# Editing a nanobody against a DUF2750 protein

A tryptophan in a surface loop marked the site studied here, on a DUF2750 domain-containing protein from Bacteroidota. Around it lay acidic and hydrophobic residues from loops, strands and a helical stretch. The binder was a nanobody.

Target sequence: MLTSKQIDEILAKTPLKRYKYFMRTAVKEEQIWSLSNDEGWLLLDLASNQDKSAFAVFPHEEFAEIFHRQVGYEGFSAVPLDLYEFIEWLDGLEAEHIEVAVFPTPDLQSVVVRAAHLKDDFQAEFDKDKDENED

Starting nanobody: QVQLVESGGGLVQAGGSLRLSCAASGFTGGIITYAWYRQAPGKEREWVAAILRINGKTKYADSVKGRFTISRDNAKNTVYLQMNSLKPEDTAVYYCYVLSPGQYWGQGTQVTVSA

Computed backbone of the complex, before any changes:
């Protein structure tokens, strides 16, 4: 469980540092968080392309809850997602031209990447663990 | 448990219209996207159009822009594809697709456009 001070320190990280924190946390916990309501999953309109939407992901429940409450997305709640199921879903997000907003903060700052890019980054993270475990 | 039931396919003359429907049921998680794909004989399946469940934003393949309209009825979990000004090149099996959170496919419905 994160303290209020830890939450503030993590939220103050740069978008790139939050991206790396998300990647490591997701692999460690084998879980990620997103936001949904009765109508569906939260999608953000982001500046990388005016016609594209982004699926928001978070490393911990607390950050998803902070995000939707402070931005003002009514009726949403944090939903845990199995990491390996999420990685399979990236193919569908890519096919449907939905990007991934990784660990956005309430000021709408985030690394936003193609779903295929994020999948490659997860594969690289797993391959790094294998290399480190070789004798 | 998850079911996608497509309807509305058939034979039509070039320049004609058809409306496809797909009723989605059995989804326990939120739906992200409804979409239509198509596959002509001997070709790879291609994306046609999509609509986001949450906000109704639409996107279209260049080959169908201005001729096809995707829409949805969230209360009925149903997606539609209105196809106008049909061309022989539109002949294909059309598949309903749902992203929620996994990928789900319908059985397909044949659309044949005669010259």
């Amino acid at each position: 469980m994160l303290t209020s001070k830890q939450i503030d320190e993590i939220l103050a990280k740069t978008p790139l540092k939050r991206y790396k924190y998300f990647m490591r946390t997701a692999v460690k916990e084998e879980q990620i968080w997103s936001l949904s309501n009765d109508e569906g999953w939260l999608l953000l309109d982001l500046a990388s392309n005016q016609d594209k939407s982004a699926f928001a992901v978070f490393p911990h429940e607390e950050f998803a809850e902070i995000f939707h409450r402070q931005v003002g997305y009514e009726g949403f709640s944090a939903v845990p997602l199995d990491l390996y199921e999420f990685i399979e879903w990236l193919d569908g997000l890519e096919a449907e031209h939905i990007e991934v907003a990784v660990f956005p903060t309430p000021d709408l700052q985030s690394v936003v990447v193609r779903a295929a890019h994020l999948k490659d980054d997860f594969q690289a993270e797993f391959d790094k663990d294998k290399d480190e475990n070789e004798d | 448990q998850v079911q996608l039931v497509e309807s509305g396919g058939g034979l039509v003359q070039a320049g004609g219209s058809l409306r496809l429907s797909c009723a989605a049921s059995g989804f326990t998680g939120g739906i992200i996207t409804y979409a239509w794909y198509r596959q002509a004989p001997g070709k790879e399946r291609e994306w046609v159009a999509a609509i986001l469940r949450i906000n109704g934003k639409t996107k279209y393949a260049d080959s169908v822009k201005g001729r096809f309209t995707i829409s949805r009825d969230n209360a009925k979990n149903t997606v539609y594809l209105q196809m106008n000004s049909l061309k022989p090149e539109d002949t294909a099996v059309y598949y309903c697709y749902v992203l929620s959170p996994g990928q789900y496919w319908g059985q397909g419905t044949q659309v044949t456009v005669s010259a």

All structures were computed, and each edit's effect was judged from a prediction of the interface rather than measured. Numbering runs sequentially along each chain, not by an antibody scheme. Each candidate was built on and compared with the baseline, the best design so far. Edited residues always belong to the nanobody.

## 1. Gly30→Thr

In CDR1, Gly30 made a backbone hydrogen bond to the target's Trp41. Threonine left predicted binding about level and was not kept. It preserved the bond and rested against target Gly40 and Trp41, but the added contact brought no clear benefit.

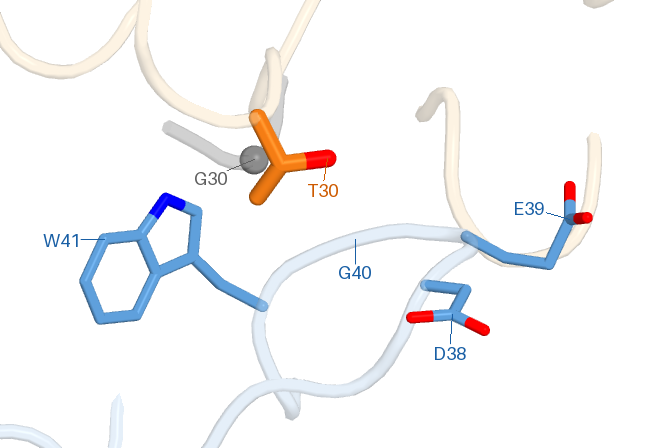
Gly30→Thr near target Gly40 and Trp41, with the old side chain gray, the new orange and target residues blue. The close-ups each come from a single predicted structure, whose polar contacts are dashed; the text follows the consensus of the predictions, so the two can differ.

## 2. Lys59→Asn

Lys59 in CDR2 only grazed the target's Asp51, Lys52 and His97. The candidate tied with the baseline in the prediction, so lysine stayed. Asparagine made no lasting target contact, suggesting that those glancing touches contributed little.

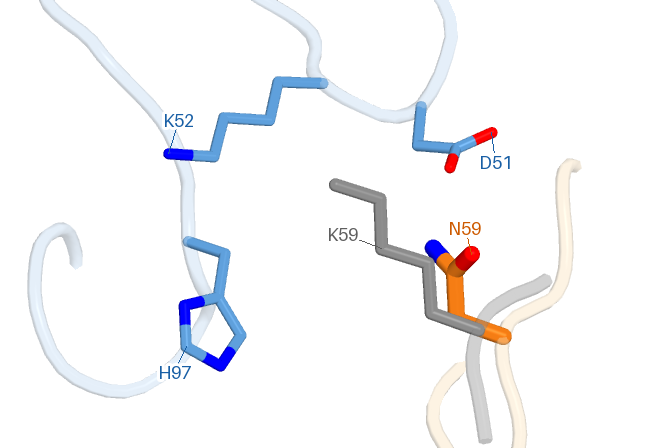
Lys59→Asn with target Asp51, Lys52 and His97.

## 3. Leu99→Gln

Leu99 in CDR3 lay against the target's helical Gly92 and Leu93. Glutamine was predicted to diminish binding and was dropped. No reliable binding arrangement emerged, perhaps because a polar amide was a poor match for this nonpolar patch.

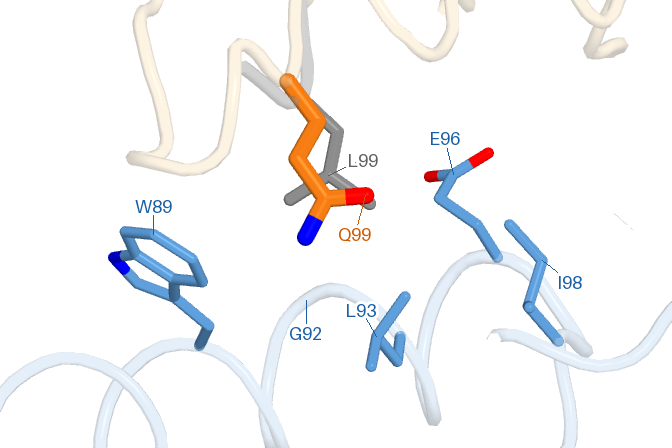
Leu99→Gln, overlaid on the earlier pose, near target Gly92 and Leu93.

## 4. Tyr97→Gln

The ring of Tyr97, also in CDR3, leaned on the target's Glu96. Glutamine gave a predicted loss, and tyrosine remained. The candidate could not be placed with confidence; a flexible amide may have lacked the broad surface the ring offered.

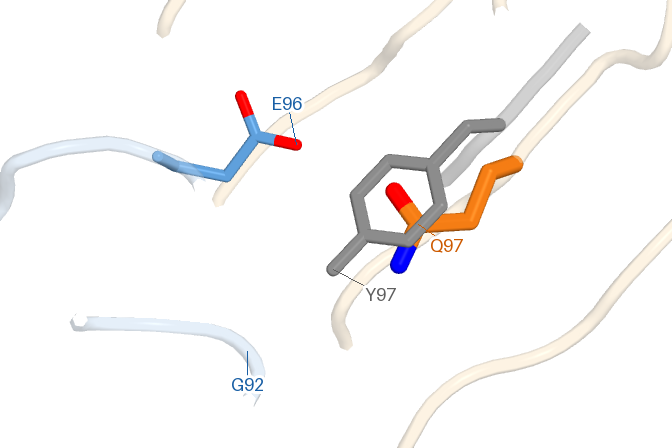
Tyr97→Gln with target Gly92 and Glu96.

## 5. Leu99→Ile

This edit swapped the leucine on target Gly92 and Leu93 for its isomer. The candidate scored below the baseline and was discarded. Its pose was uncertain, but hydrophobicity alone seemed insufficient: isoleucine branches nearer the backbone and may have fitted differently.

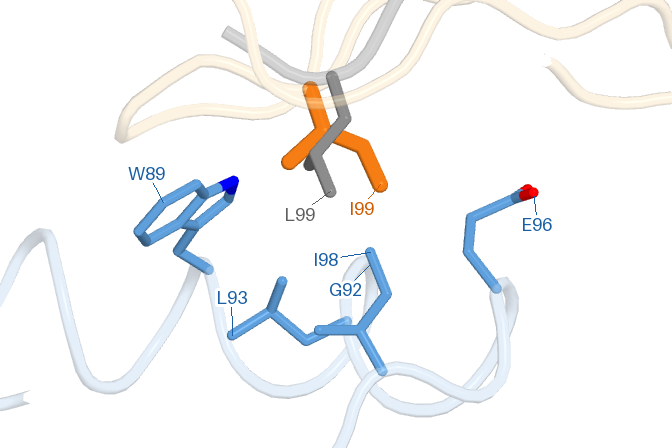
Leu99→Ile near target Gly92 and Leu93.

## 6. Leu99→Phe

Next, an aromatic ring replaced the same leucine against the target helix. The modelled interaction got weaker, again without a dependable pose, and leucine stayed. Together, the substitutions suggested that this spot favored leucine's particular size and shape.

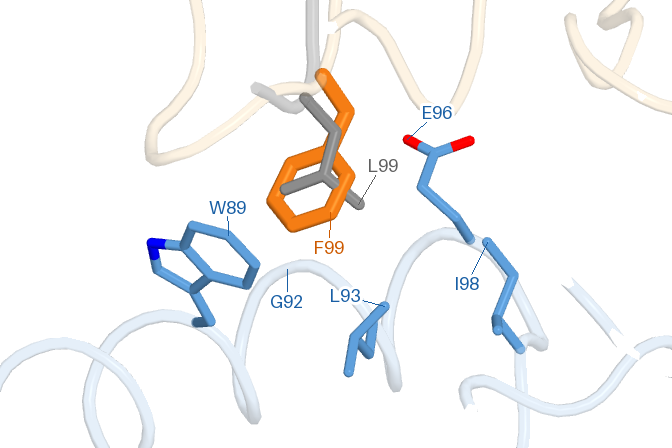
Leu99→Phe near target Trp89, Gly92 and Leu93.

## 7. Pro101→Arg

Pro101 in CDR3 touched the target's Trp41 and Trp89. Arginine was predicted to boost binding and entered the baseline. It kept contact with Trp41, hydrogen-bonded to the backbone of target Pro80 and formed a salt bridge with target Glu85. The nanobody's Ser100 also gained a backbone hydrogen bond to Trp89. A long, positive side chain probably helped by reaching polar partners unavailable to proline.

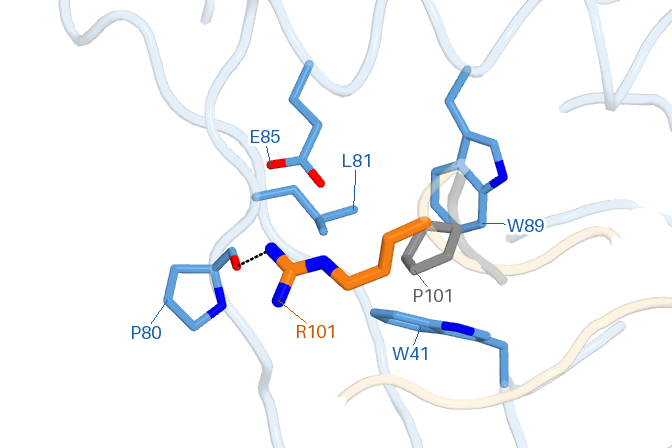
Pro101→Arg with target Trp41, Pro80, Glu85 and Trp89.

## 8. Thr33→Asp

Thr33 in CDR1 sat against the target's Glu96. Aspartate came out ahead in the prediction and was carried forward. It still touched Glu96, now placing two negative charges close together. That would normally be unfavorable, and the contacts did not explain the gain.

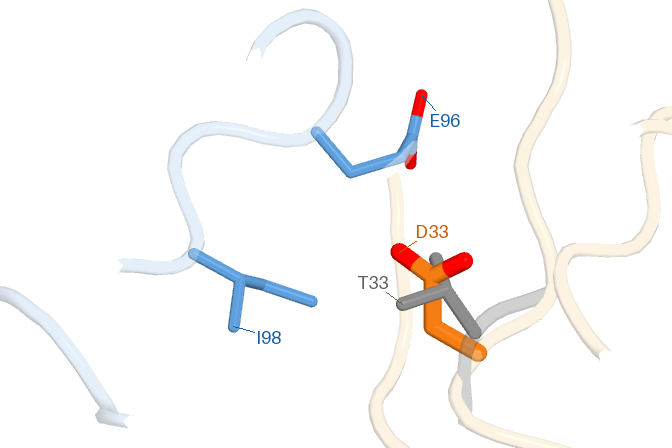
Thr33→Asp with target Glu96 and Ile98.

## 9. Ile54→Thr

Ile54 in CDR2 contacted the target's Glu39, Gly40, Leu43 and Phe76. Threonine brought a predicted gain and joined the baseline. It gave up Leu43 and Phe76, nestled against Glu39, Gly40 and Trp41, and hydrogen-bonded to the Trp41 backbone. A compact side chain with a hydroxyl apparently suited the loop's exposed backbone.

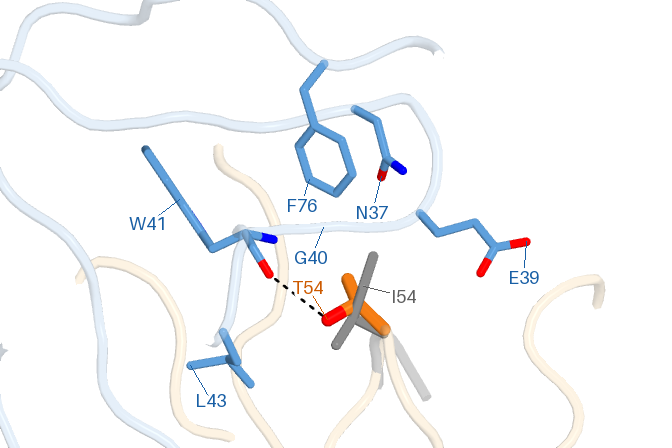
Ile54→Thr with target Glu39, Gly40, Trp41, Leu43 and Phe76.

## 10. Tyr97→Asn

Asparagine replaced the tyrosine resting on target Glu96. This candidate scored far below the baseline and was rejected. Asn97 scarcely reached Glu96; the nanobody's Tyr37 gained packing there, while its Thr54 lost packing against target Trp41. As with glutamine, losing the ring's surface was a plausible cause.

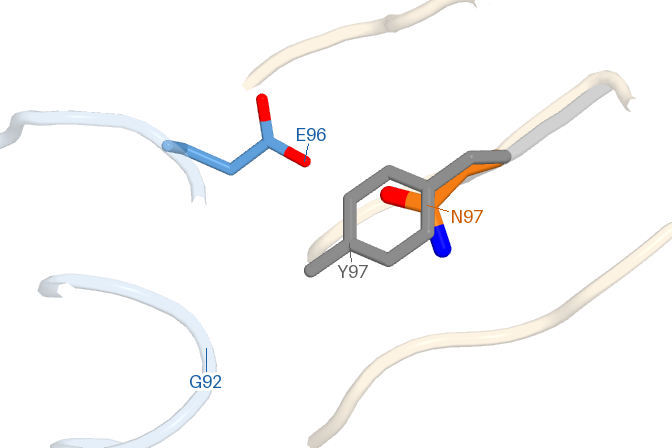
Tyr97→Asn with target Gly92 and Glu96.

## 11. Asp33→Tyr

Asp33, lying against the like-charged target Glu96, became tyrosine. The predicted loss was large, so aspartate stayed. No trustworthy pose was found. Since the smaller threonine and aspartate had both been accommodated, the ring may have been too bulky.

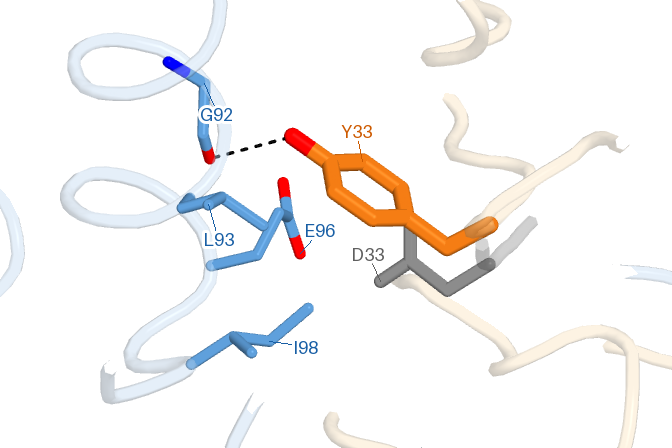
Asp33→Tyr near target Leu93, Glu96 and Ile98.

## 12. Tyr34→Met

Tyr34 in CDR1 had no persistent contact with the target. With methionine the modelled interaction got stronger, and the edit was kept. Met34 made no steady contact either, while the nanobody's Ile32 lost its contact with target Leu43, and its Asn74 a hydrogen bond to target Glu39. These changes did not account for the gain, which may have arisen indirectly through the seating of CDR1.

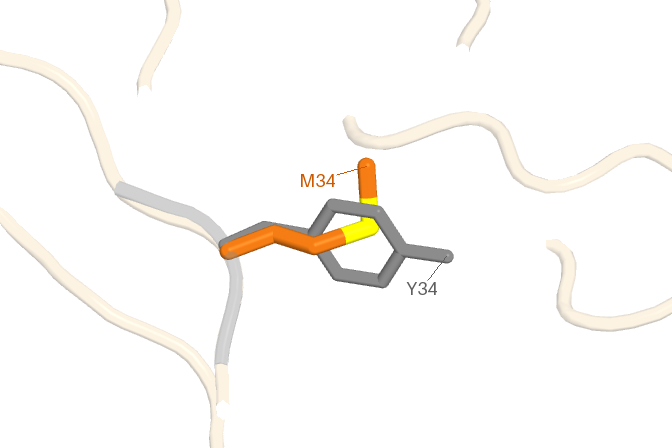
Tyr34→Met, with no target residue close enough to be drawn.

## 13. Ile31→Arg

Ile31 in CDR1 was hydrogen-bonded to the target's Trp41, backbone to backbone. Arginine came out behind in the prediction and was set aside. The bond survived, but contacts with target Trp89 shifted: the nanobody's Leu99 and Ser100 gained them, while Arg101 lost its packing. The contacts offered no clear cause.

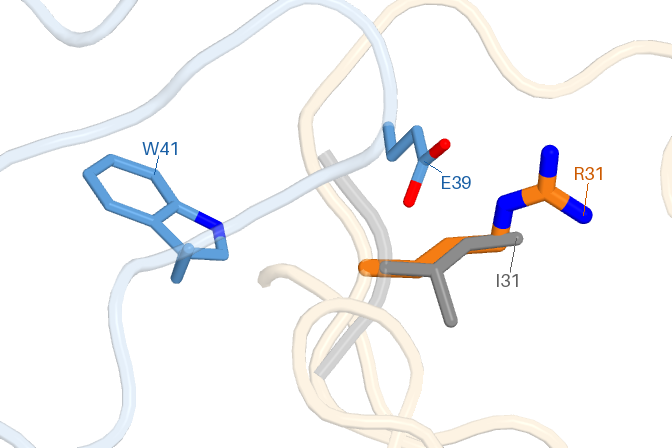
Ile31→Arg with target Glu39 and Trp41.

## 14. Ala50→Asn

Ala50 in CDR2 just brushed the target's Glu96. Asparagine made little difference to predicted binding and was not adopted. It hydrogen-bonded to both the side chain and backbone of Glu96, but the nanobody's Lys59 lost the bonds it had by then formed to the target backbone at Glu96 and His97. The exchange may have cancelled out.

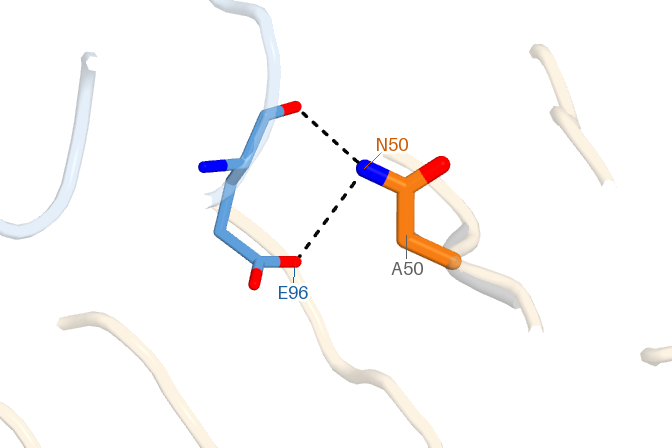
Ala50→Asn with target Glu96.

## 15. Ile32→Met

Ile32 in CDR1 occupied a hydrophobic patch formed by the target's Trp41, Phe55, Trp89 and Leu93. Methionine scored about even with the baseline, and isoleucine remained. The longer chain kept those partners and also reached target Leu43 and Ile98. Either residue seemed to cover the patch adequately.

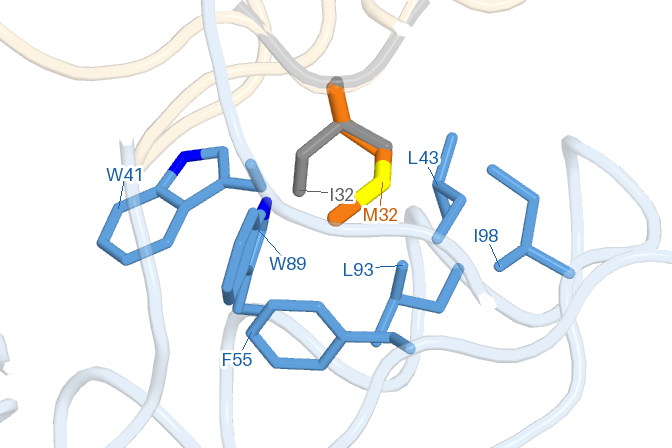
Ile32→Met among target Trp41, Leu43, Phe55, Trp89, Leu93 and Ile98.

## 16. Gly30→Met

Methionine replaced the glycine whose backbone bonded to target Trp41. It was predicted to diminish binding sharply and was dropped. The bond persisted and Met30 touched target Ser36, Gly40 and Trp41, while the nanobody's Lys59 lost its bond to the target's His97 backbone. Threonine had been tolerated on an earlier baseline, so a longer chain may have crowded the loop.

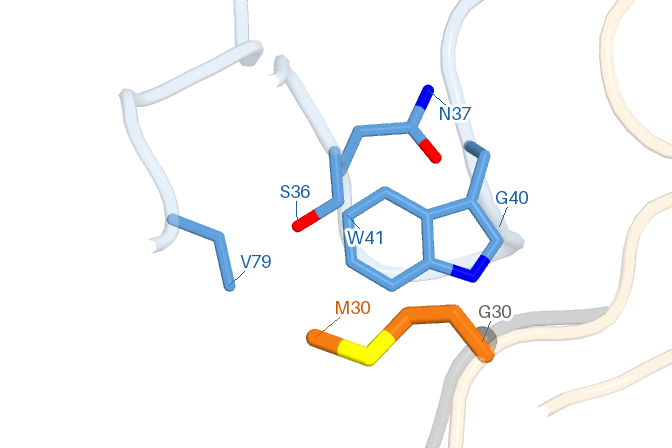
Gly30→Met with target Ser36, Gly40 and Trp41.

## 17. Gly30→Asp

The same glycine beside target Trp41 became aspartate. The result was a predicted loss, and glycine stayed. Asp30 retained the backbone bond and added nothing. Its negative charge may have been unwelcome near the target's acidic loop, although no direct repulsion was seen.

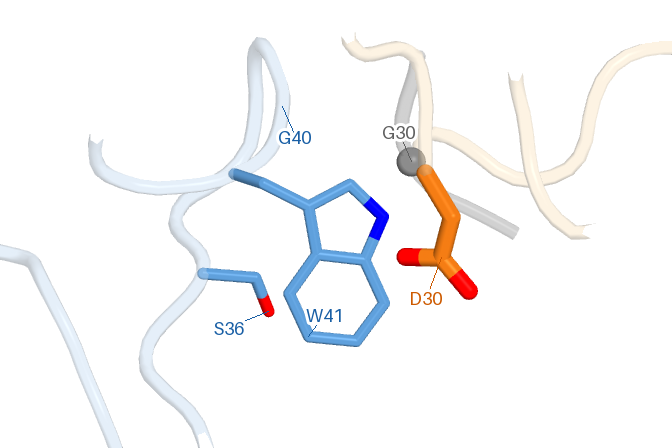
Gly30→Asp with target Ser36, Gly40 and Trp41.

## 18. Thr54→Tyr

Thr54 lay along target Glu39, Gly40 and Trp41 and bonded to the Trp41 backbone. Tyrosine weakened the modelled interaction and was not retained. Its ring met target Leu42 and Phe76 instead, the backbone bond vanished, and the nanobody's Asn55 lost its hydrogen bond to target Ser53. Like isoleucine, it reached Phe76 but lacked the bond that probably favored threonine.

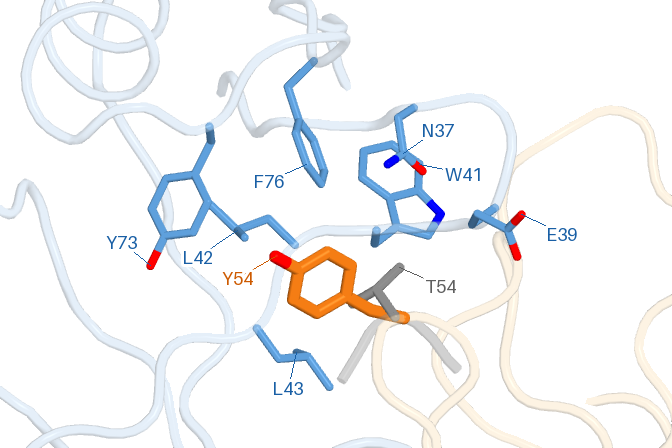
Thr54→Tyr with target Glu39, Trp41, Leu42 and Phe76.

## The resulting design

The best design combined Thr33→Asp, Tyr34→Met, Ile54→Thr and Pro101→Arg. It scored far above the starting nanobody, with a confidently predicted interface.

Final nanobody: QVQLVESGGGLVQAGGSLRLSCAASGFTGGIIDMAWYRQAPGKEREWVAAILRTNGKTKYADSVKGRFTISRDNAKNTVYLQMNSLKPEDTAVYYCYVLSRGQYWGQGTQVTVSA

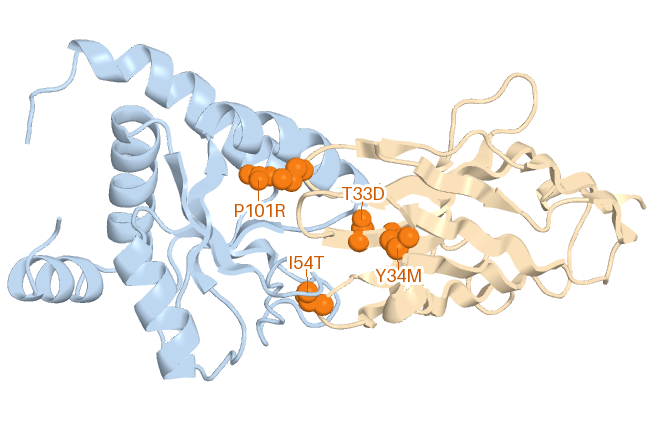
The final complex, with the target pale blue, the nanobody pale orange and the changed side chains as orange spheres.

## What this target wants from a binder

At the target's Trp41 loop, the predictions favored hydrogen bonds from the nanobody backbone at positions 30 and 31 and from a small hydroxyl side chain at 54. Glycine sufficed at 30, and isoleucine or methionine at 32 covered the neighboring hydrophobic patch.

Along the target helix, they favored leucine at nanobody position 99 against Gly92 and Leu93, tyrosine at 97 against Glu96, and arginine at 101 reaching Glu85. Aspartate at 33 and methionine at 34 were also preferred, without a clear contact-based reason. The framework's Tyr37 and Trp47 hydrogen-bonded to target Glu96, and Lys57 in CDR2 paired with target Asp45, though these positions were never varied.

The predictions argued against methionine or aspartate at 30, arginine at 31, tyrosine at 33 or 54, amides at 97, and glutamine, isoleucine or phenylalanine at 99. Extra contacts alone did not reliably improve predicted binding; side chains whose size and polarity matched their surroundings generally fared best.